# Minibinder designs against a DUF1687-domain-containing protein

The starting design was a 94-residue helical minibinder modelled against a DUF1687-domain-containing protein from Sordariomycetes. All structures and outcomes here were computed, so statements about binding are a model's predictions and not measurements.

Target sequence: MFRFHKPMDIITLFHKAASPASMRVAAVLRQASAAASEADSRRPEFKLEVTEEAPTADQFHTILAYAGTAHIPSIIKGATTEKDALKKFQENVGSFERPVVVDWNNGKVHAGDSESEILKMLGALPKEA

Starting binder sequence: SEEEEEKEEEKEEFEEMVRYLIRQMRAKPKAQFLLDYAKELEREVEADPYKAREVAEKGFERLIEEIEEKAKKDEELRELAELIKSMLEYVRSR

Predicted complex (target, then binder):
């Protein structure tokens, strides 16, 4: 572990405002972010990025690697392999199913609206003592 | 030797700093143009523990040069530039 001033980890929500599930996920993440920023909070701080833009090619490839093969259908409807998912995404970026929550620093992805899985992801964030 | 072990540990620290920077860059679509530079820097730092500090210093300096003009126009890139500068300051203090 290195000594320089460590910035906050980044959590990205790939959001779809028209989706009630995505709105619920956004609310969970915004509430958690606000709670973590309080002066005497024991929760790890993180920087929340909410975007409705599609992931870049590198981001998408990273998301698939983090998620693992079993979870590919949750990210790209109808895809079961990484190769097929990459092809479908290249053909139509709209095939990317939102919401998707990504923890870039710890290599974790949640595709869906499970509050318990999201809170579990946030609880695993490193906290600087 | 103790000297060799200290140099290996310092190299590993600089490698971890570069890996952390790469993960921060992945989170930022606008920073993707720096990924190849950062990945090459990771390899260069790994190559020789006795040169790792010098390589890390020069590498962070180059990354700052590459991002500098874009960071003036973009807050997200400005934050990344500040991180790289803090890493450079740390390496120089070693």
């Amino acid at each position: 572990m290195f000594r320089f001033h460590k910035p906050m980890d980044i959590i990205t929500l790939f959001h779809k405002a028209a989706s009630p599930a995505s709105m619920r996920v956004a609310a969970v993440l915004r509430q958690a972010s606000a709670a973590a920023s309080e002066a005497d909070s024991r929760r790890p701080e993180f920087k929340l990025e909410v975007t409705e833009e599609a992931p870049t090619a590198d981001q998408f490839h990273t998301i698939l690697a983090y998620a693992g093969t079993a979870h590919i259908p949750s990210i790209i409807k109808g895809a079961t392999t990484e190769k097929d998912a990459l092809k479908k995404f290249q053909e139509n970026v709209g095939s990317f199913e939102r919401p998707v929550v990504v923890d870039w620093n710890n290599g974790k992805v949640h595709a869906g609206d499970s509050e318990s899985e999201i809170l579990k992801m946030l609880g695993a964030l490193p906290k600087e003592a | 030797s103790e000297e060799e072990e200290e140099k290996e540990e310092e190299k590993e620290e600089f490698e971890e700093m570069v890996r952390y920077l790469i993960r921060q860059m992945r989170a930022k679509p606008k920073a993707q143009f720096l990924l190849d530079y950062a990945k090459e820097l990771e390899r260069e730092v790994e190559a020789d523990p006795y040169k790792a500090r010098e390589v890390a210093e020069k590498g962070f300096e180059r990354l700052i040069e590459e991002i500098e003009e874009k960071a003036k126009k973009d807050e997200e890139l400005r934050e990344l530039a500040e991180l790289i500068k803090s890493m450079l300051e740390y390496v120089r203090s070693r």

The binder's first and fourth helices met the target's N-terminal loop, with Met17, Tyr20, Leu83, Met87 and Tyr90 gathered around target Phe2, Phe4 and Pro7. Farther along the first helix, binder Ala27 lay against target Ile10 and Trp104, while the second helix reached target Thr56 and Asp58. This design was the first lead, and each set of binder mutations was made on, and compared with, the current lead.

Design 1. R26E reversed the charge of a first-helix arginine that formed a salt bridge with target Asp58. Predicted binding was essentially unchanged. Glu26 kept a backbone hydrogen bond to target Gln59, hydrogen-bonded to Thr62 and lay against Trp104, which may have offset the lost bridge.

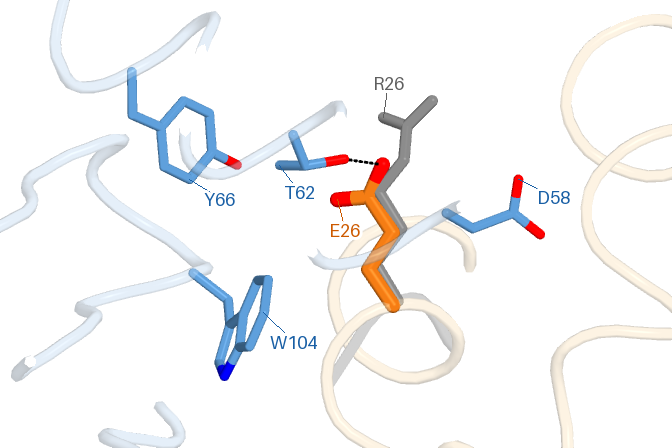
R26E near target Asp58, Thr62 and Trp104, with the old side chain gray, the new one orange and target residues blue. The close-ups each come from a single predicted structure, whose polar contacts are dashed; the text goes by what most predictions agree on, which may be fewer bonds.

Design 2. E16F, P29Q, Q32S and L35R were combined. In the first helix, Glu16 had touched target Phe2; in the second, Pro29 rested on target Thr56, Gln32 grazed that area and Leu35 lay against target Asp58. The calculation showed no real preference. Gln29 hydrogen-bonded to target Ala54 and Gln59, but Phe16 found little to touch. Arg35 bridged to target Asp58 while binder Arg26 let go, apparently just exchanging partners.

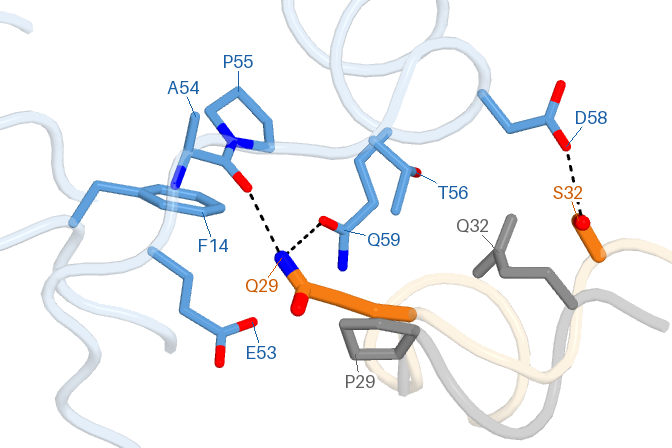
P29Q and Q32S near target Ala54, Thr56, Asp58 and Gln59.

Design 3. M17V, K28E, L83I and S86I altered Met17 and Leu83, which both touched target Phe4, Ser86 at its fringe, and a loop lysine near target Lys47. Computed binding stayed level. Val17 kept the methionine's contacts, and Ile86 reached target Phe4 as Ile83 withdrew, suggesting that packing was merely redistributed. Glu28 removed a like-charge pairing but found no firm partner.

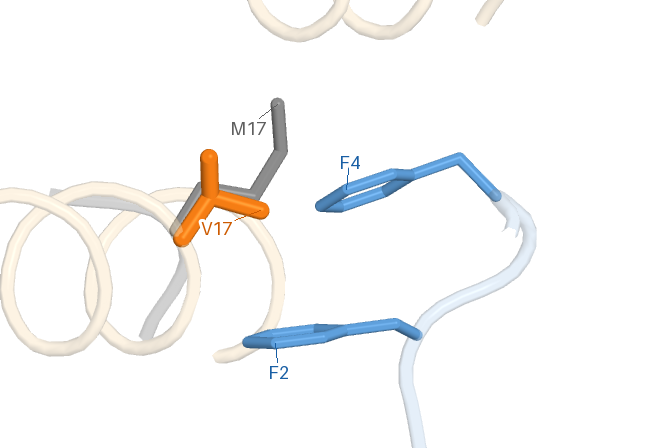
M17V beside target Phe2 and Phe4.

Design 4. A27V enlarged the first-helix alanine lying against target Ile10 and Trp104. The calculation disfavored it. Valine touched the same residues, but binder Tyr20 lost its hydrogen bond to target Pro7, binder Gln24 left Ile10, and binder Glu79 lost its salt bridge to Lys47. The branched side chain probably nudged the helix out of a close fit.

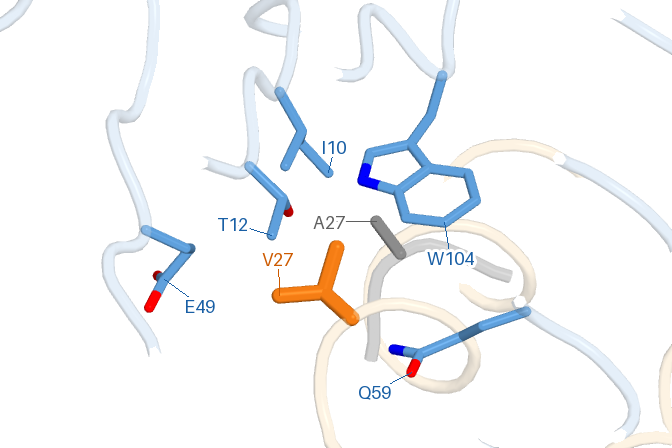
A27V with target Ile10, Gln59 and Trp104.

Design 5. R26N, P29G and Q32T changed residues around the turn into the second helix, which faced target Thr56, Asp58 and Gln59. Together they were predicted to diminish binding. The model could not place the binder reliably, so contacts offered no explanation, although glycine might have loosened the start of the helix.

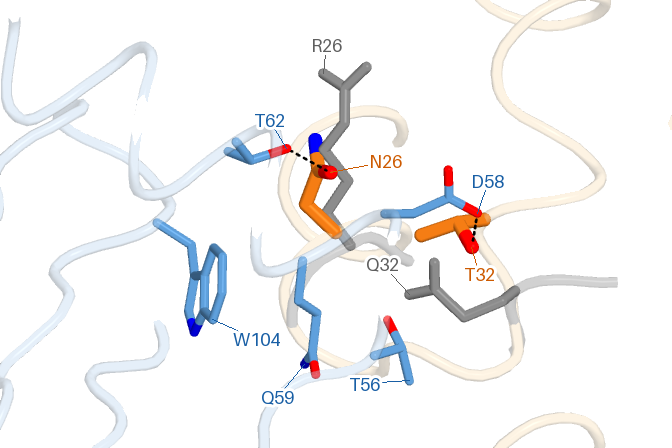
R26N and Q32T with target Thr56, Asp58 and Gln59.

Design 6. E16Q and Q24R changed first-helix residues touching target Phe2 and Ile10, respectively, and Y90D replaced a fourth-helix tyrosine lying on target Arg3 and Phe4. The calculation favored this set, and it became the current lead. Gln16 stayed on target Phe2, Arg24 reached target Pro7 and hydrogen-bonded to the Met8 backbone, and Asp90 bonded to the target's Arg3 backbone. Securing the loop's exposed backbone plausibly helped, though no mutation could be credited alone.

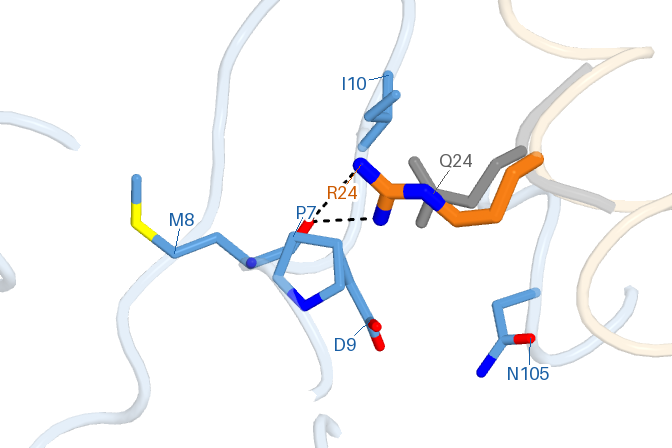
Q24R beside target Pro7, Met8 and Ile10.

Design 7. A27S, P29E, E76F and S86P came together. Ala27 had touched target Ile10 and Trp104, and Pro29 target Thr56; in the fourth helix, Glu76 sat near target Glu49 and Ser86 against target Phe4. Predicted binding fell sharply, and no dependable pose emerged. Proline within a helix was one suspect, since it interrupts backbone hydrogen bonding.

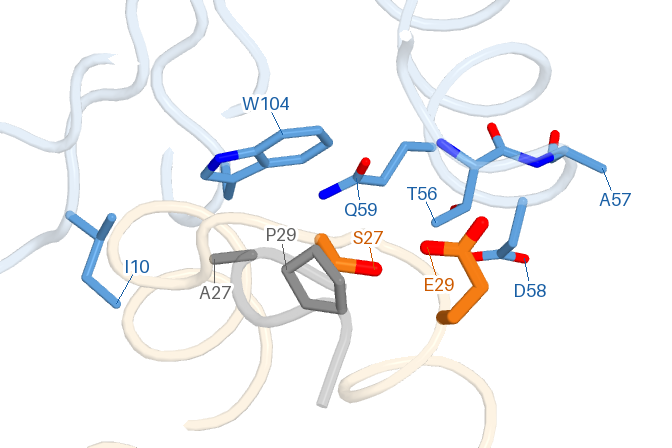
A27S and P29E, laid onto the earlier design's pose, near target Ile10, Thr56 and Trp104.

Design 8. R23H, R24D, R26Q and K39E replaced a group of basic residues. Arg23 and Arg24 had hydrogen-bonded to target Asn105 and Met8, respectively, while Arg26 and second-helix Lys39 both bridged to target Asp58. The combination was strongly disfavored by the calculation. His23 and Gln26 still reached target Trp104, but Asp24 only brushed Ile10 and Glu39 had no lasting contact. Losing the Met8 bond along with both Asp58 bridges probably mattered.

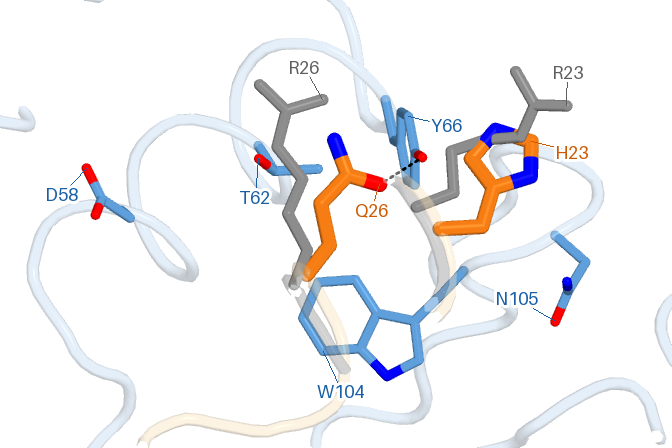
R26Q and R23H near target Asp58, Thr62, Tyr66, Trp104 and Asn105.

Design 9. E13D shortened a first-helix glutamate that hydrogen-bonded to the backbone of target Met1. The prediction hardly moved. Asp13 rested against target Phe2 instead, suggesting that the bond to the chain's tip was dispensable.

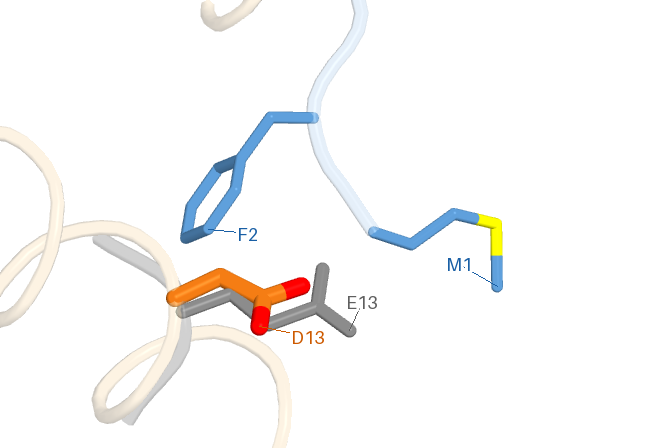
E13D beside target Met1 and Phe2.

Design 10. R23I put a branched hydrocarbon side chain in place of the first-helix arginine that hydrogen-bonded to target Asn105. It was predicted to boost binding and was carried into the current lead. Ile23 lay against both target Trp104 and Asn105. Covering the tryptophan with a compact nonpolar group was apparently worth more than the exposed hydrogen bonds, which compete with water.

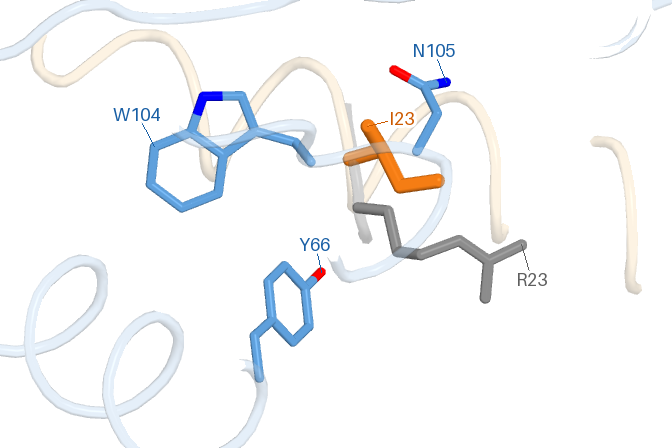
R23I beside target Trp104 and Asn105.

Design 11. K28R exchanged the loop lysine that bridged to target Glu49 and sat near target Lys47. The calculation was indifferent to the swap. Arg28 added packing against target Ile10 and Lys47 but faced the same mixture of attraction and repulsion, which may explain the tie.

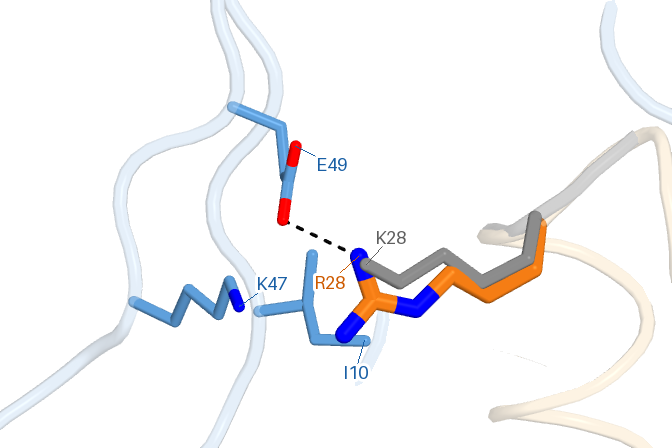
K28R with target Ile10, Lys47 and Glu49.

Design 12. K28R was joined by E76K, S86K and M87F in the fourth helix. Lys28 had bridged to target Glu49, Glu76 sat near that same acid, Ser86 skimmed target Phe4 and Met87 rested on it. Favored by the calculation, this design took over as the current lead. Lys76 turned a repulsion into a salt bridge with target Glu49, and Phe87 covered both target Phe4 and Pro7. Arg28 kept the existing bridge, and Lys86 made no persistent contact. Since K28R alone had been neutral, Lys76 and Phe87 were the likeliest contributors, though neither was isolated.

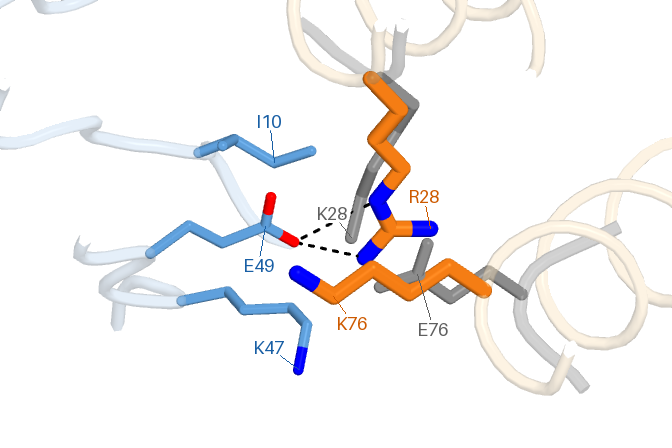
K28R and E76K with target Lys47 and Glu49.

Design 13. R28Q, K76L and F87L replaced both partners of target Glu49 and the ring covering target Phe4 and Pro7. They were predicted to diminish binding greatly. Gln28 scarcely reached the target, Leu76 made no stable contact, and Leu87 kept only target Phe4. Leaving Glu49 unpaired while reducing cover on the loop was a plausible cause.

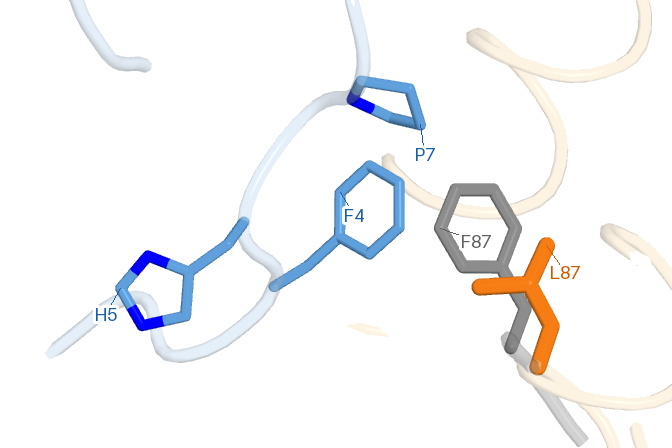
F87L near target Phe4, His5 and Pro7.

Design 14. Q16E, I23P, Q32E and K76E were made together. Gln16 had touched target Phe2 and Phe4, Ile23 covered target Trp104 and Asn105, Gln32 hydrogen-bonded to target Thr56, and Lys76 paired with target Glu49. The calculation disfavored the set by a wide margin. Glu16 and Pro23 each made less contact, Glu32 lost the hydrogen bond, and Glu76 faced a like charge. Proline may also have distorted the first helix.

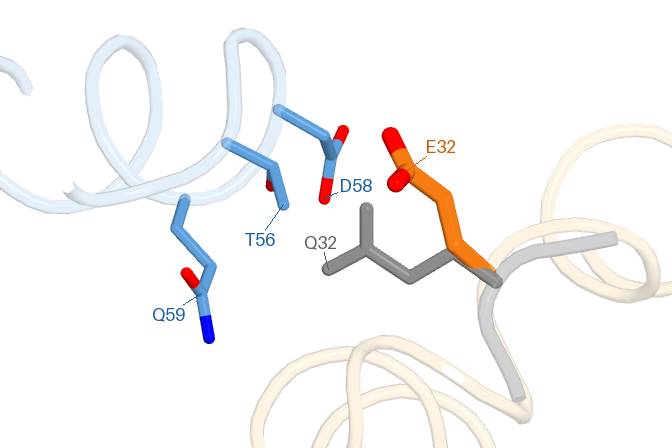
Q32E near target Thr56, Asp58 and Gln59.

Design 15. R28F introduced an aromatic ring where the loop arginine bridged to target Glu49 beside Lys47. Predicted binding held steady. Phe28 lay against target Ile10 and Glu49. Packing and relief from like charge may have replaced the bridge, particularly with binder Lys76 still present.

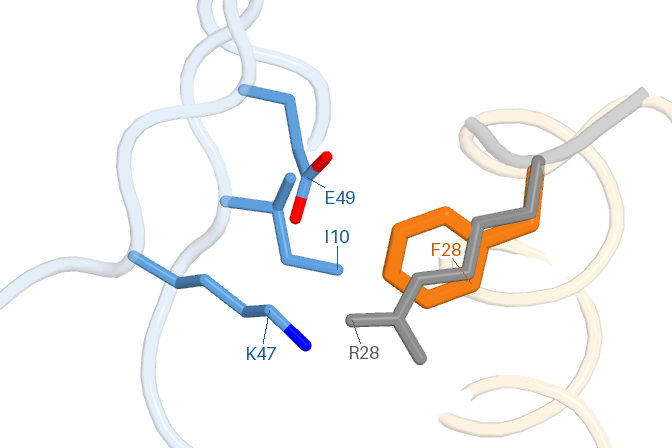
R28F with target Ile10, Lys47 and Glu49.

Design 16. E10Q and E13Q neutralized first-helix glutamates bridging to target Arg3, while I23Y and R28H changed residues facing target Trp104 and Glu49, respectively. A large loss of binding was predicted. Neither glutamine held on to the target, His28 touched Glu49 without a bridge, and Tyr23 kept the isoleucine's partners. Binder Tyr20 also slipped off target Phe4 and Lys6, pointing to a looser hold on the N-terminal loop.

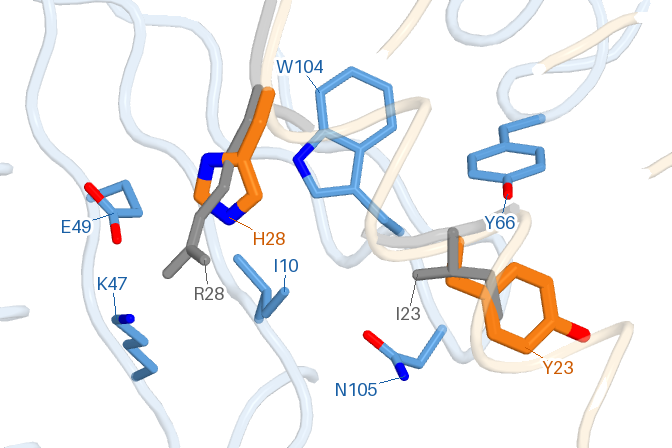
R28H and I23Y near target Glu49, Trp104 and Asn105.

Design 17. E13Q, R28H and K76R changed a salt-bridge partner of target Arg3 and both partners of target Glu49. This design was disfavored by the calculation. Gln13 remained on the target's loop and bonded to the Phe4 backbone, but His28 lost contact and Arg76 barely reached Glu49 despite its positive charge. The missing salt bridges, along with binder Arg24's lost bond to target Met8, probably contributed.

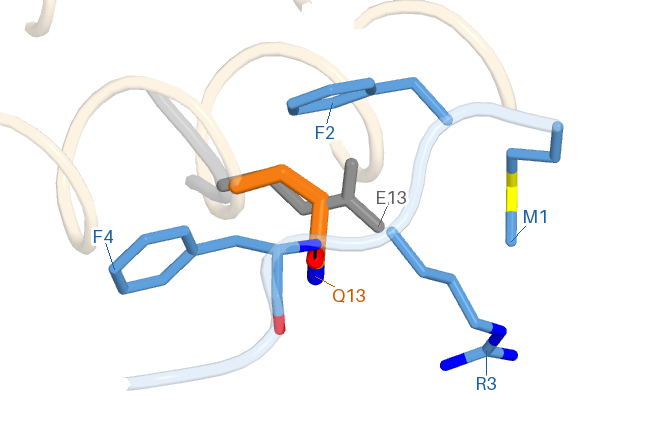
E13Q beside target Met1, Phe2, Arg3 and Phe4.

Design 12 was the best overall, with a confidently modelled interface and far better predicted binding than the start. It carried E16Q, R23I, Q24R, K28R, E76K, S86K, M87F and Y90D.

Final binder sequence: SEEEEEKEEEKEEFEQMVRYLIIRMRARPKAQFLLDYAKELEREVEADPYKAREVAEKGFERLIEEIEEKAKKDEKLRELAELIKKFLEDVRSR

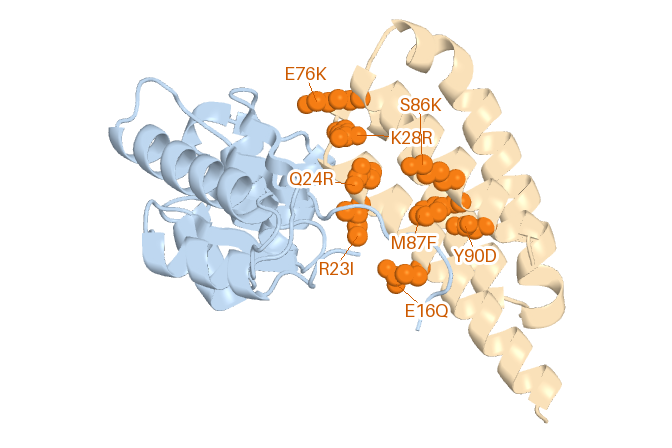
The final complex, with the target pale blue, the binder pale orange and side chains differing from the start as orange spheres.

The predictions favor a binder that covers target Phe4 and Pro7 with nonpolar and aromatic side chains, here Met17, Tyr20, Leu83 and Phe87. They also favor polar partners along that loop: binder Arg24 for the Met8 backbone, and acids at binder positions 10 and 13 for Arg3. Beside target Trp104, they prefer isoleucine to arginine at position 23 and alanine to valine at position 27, the clearest lessons from single mutations.

Target Glu49 and Asp58 appear best served by positive partners, such as binder Lys76 for the former and Arg26 or Lys39 for the latter. That evidence came from combined mutations, and positions 26 and 28 each tolerated losing a salt bridge alone. The calculations argue against crowding position 27 and, less directly, against putting proline within the contacting helices or stripping an acidic target residue of all its partners.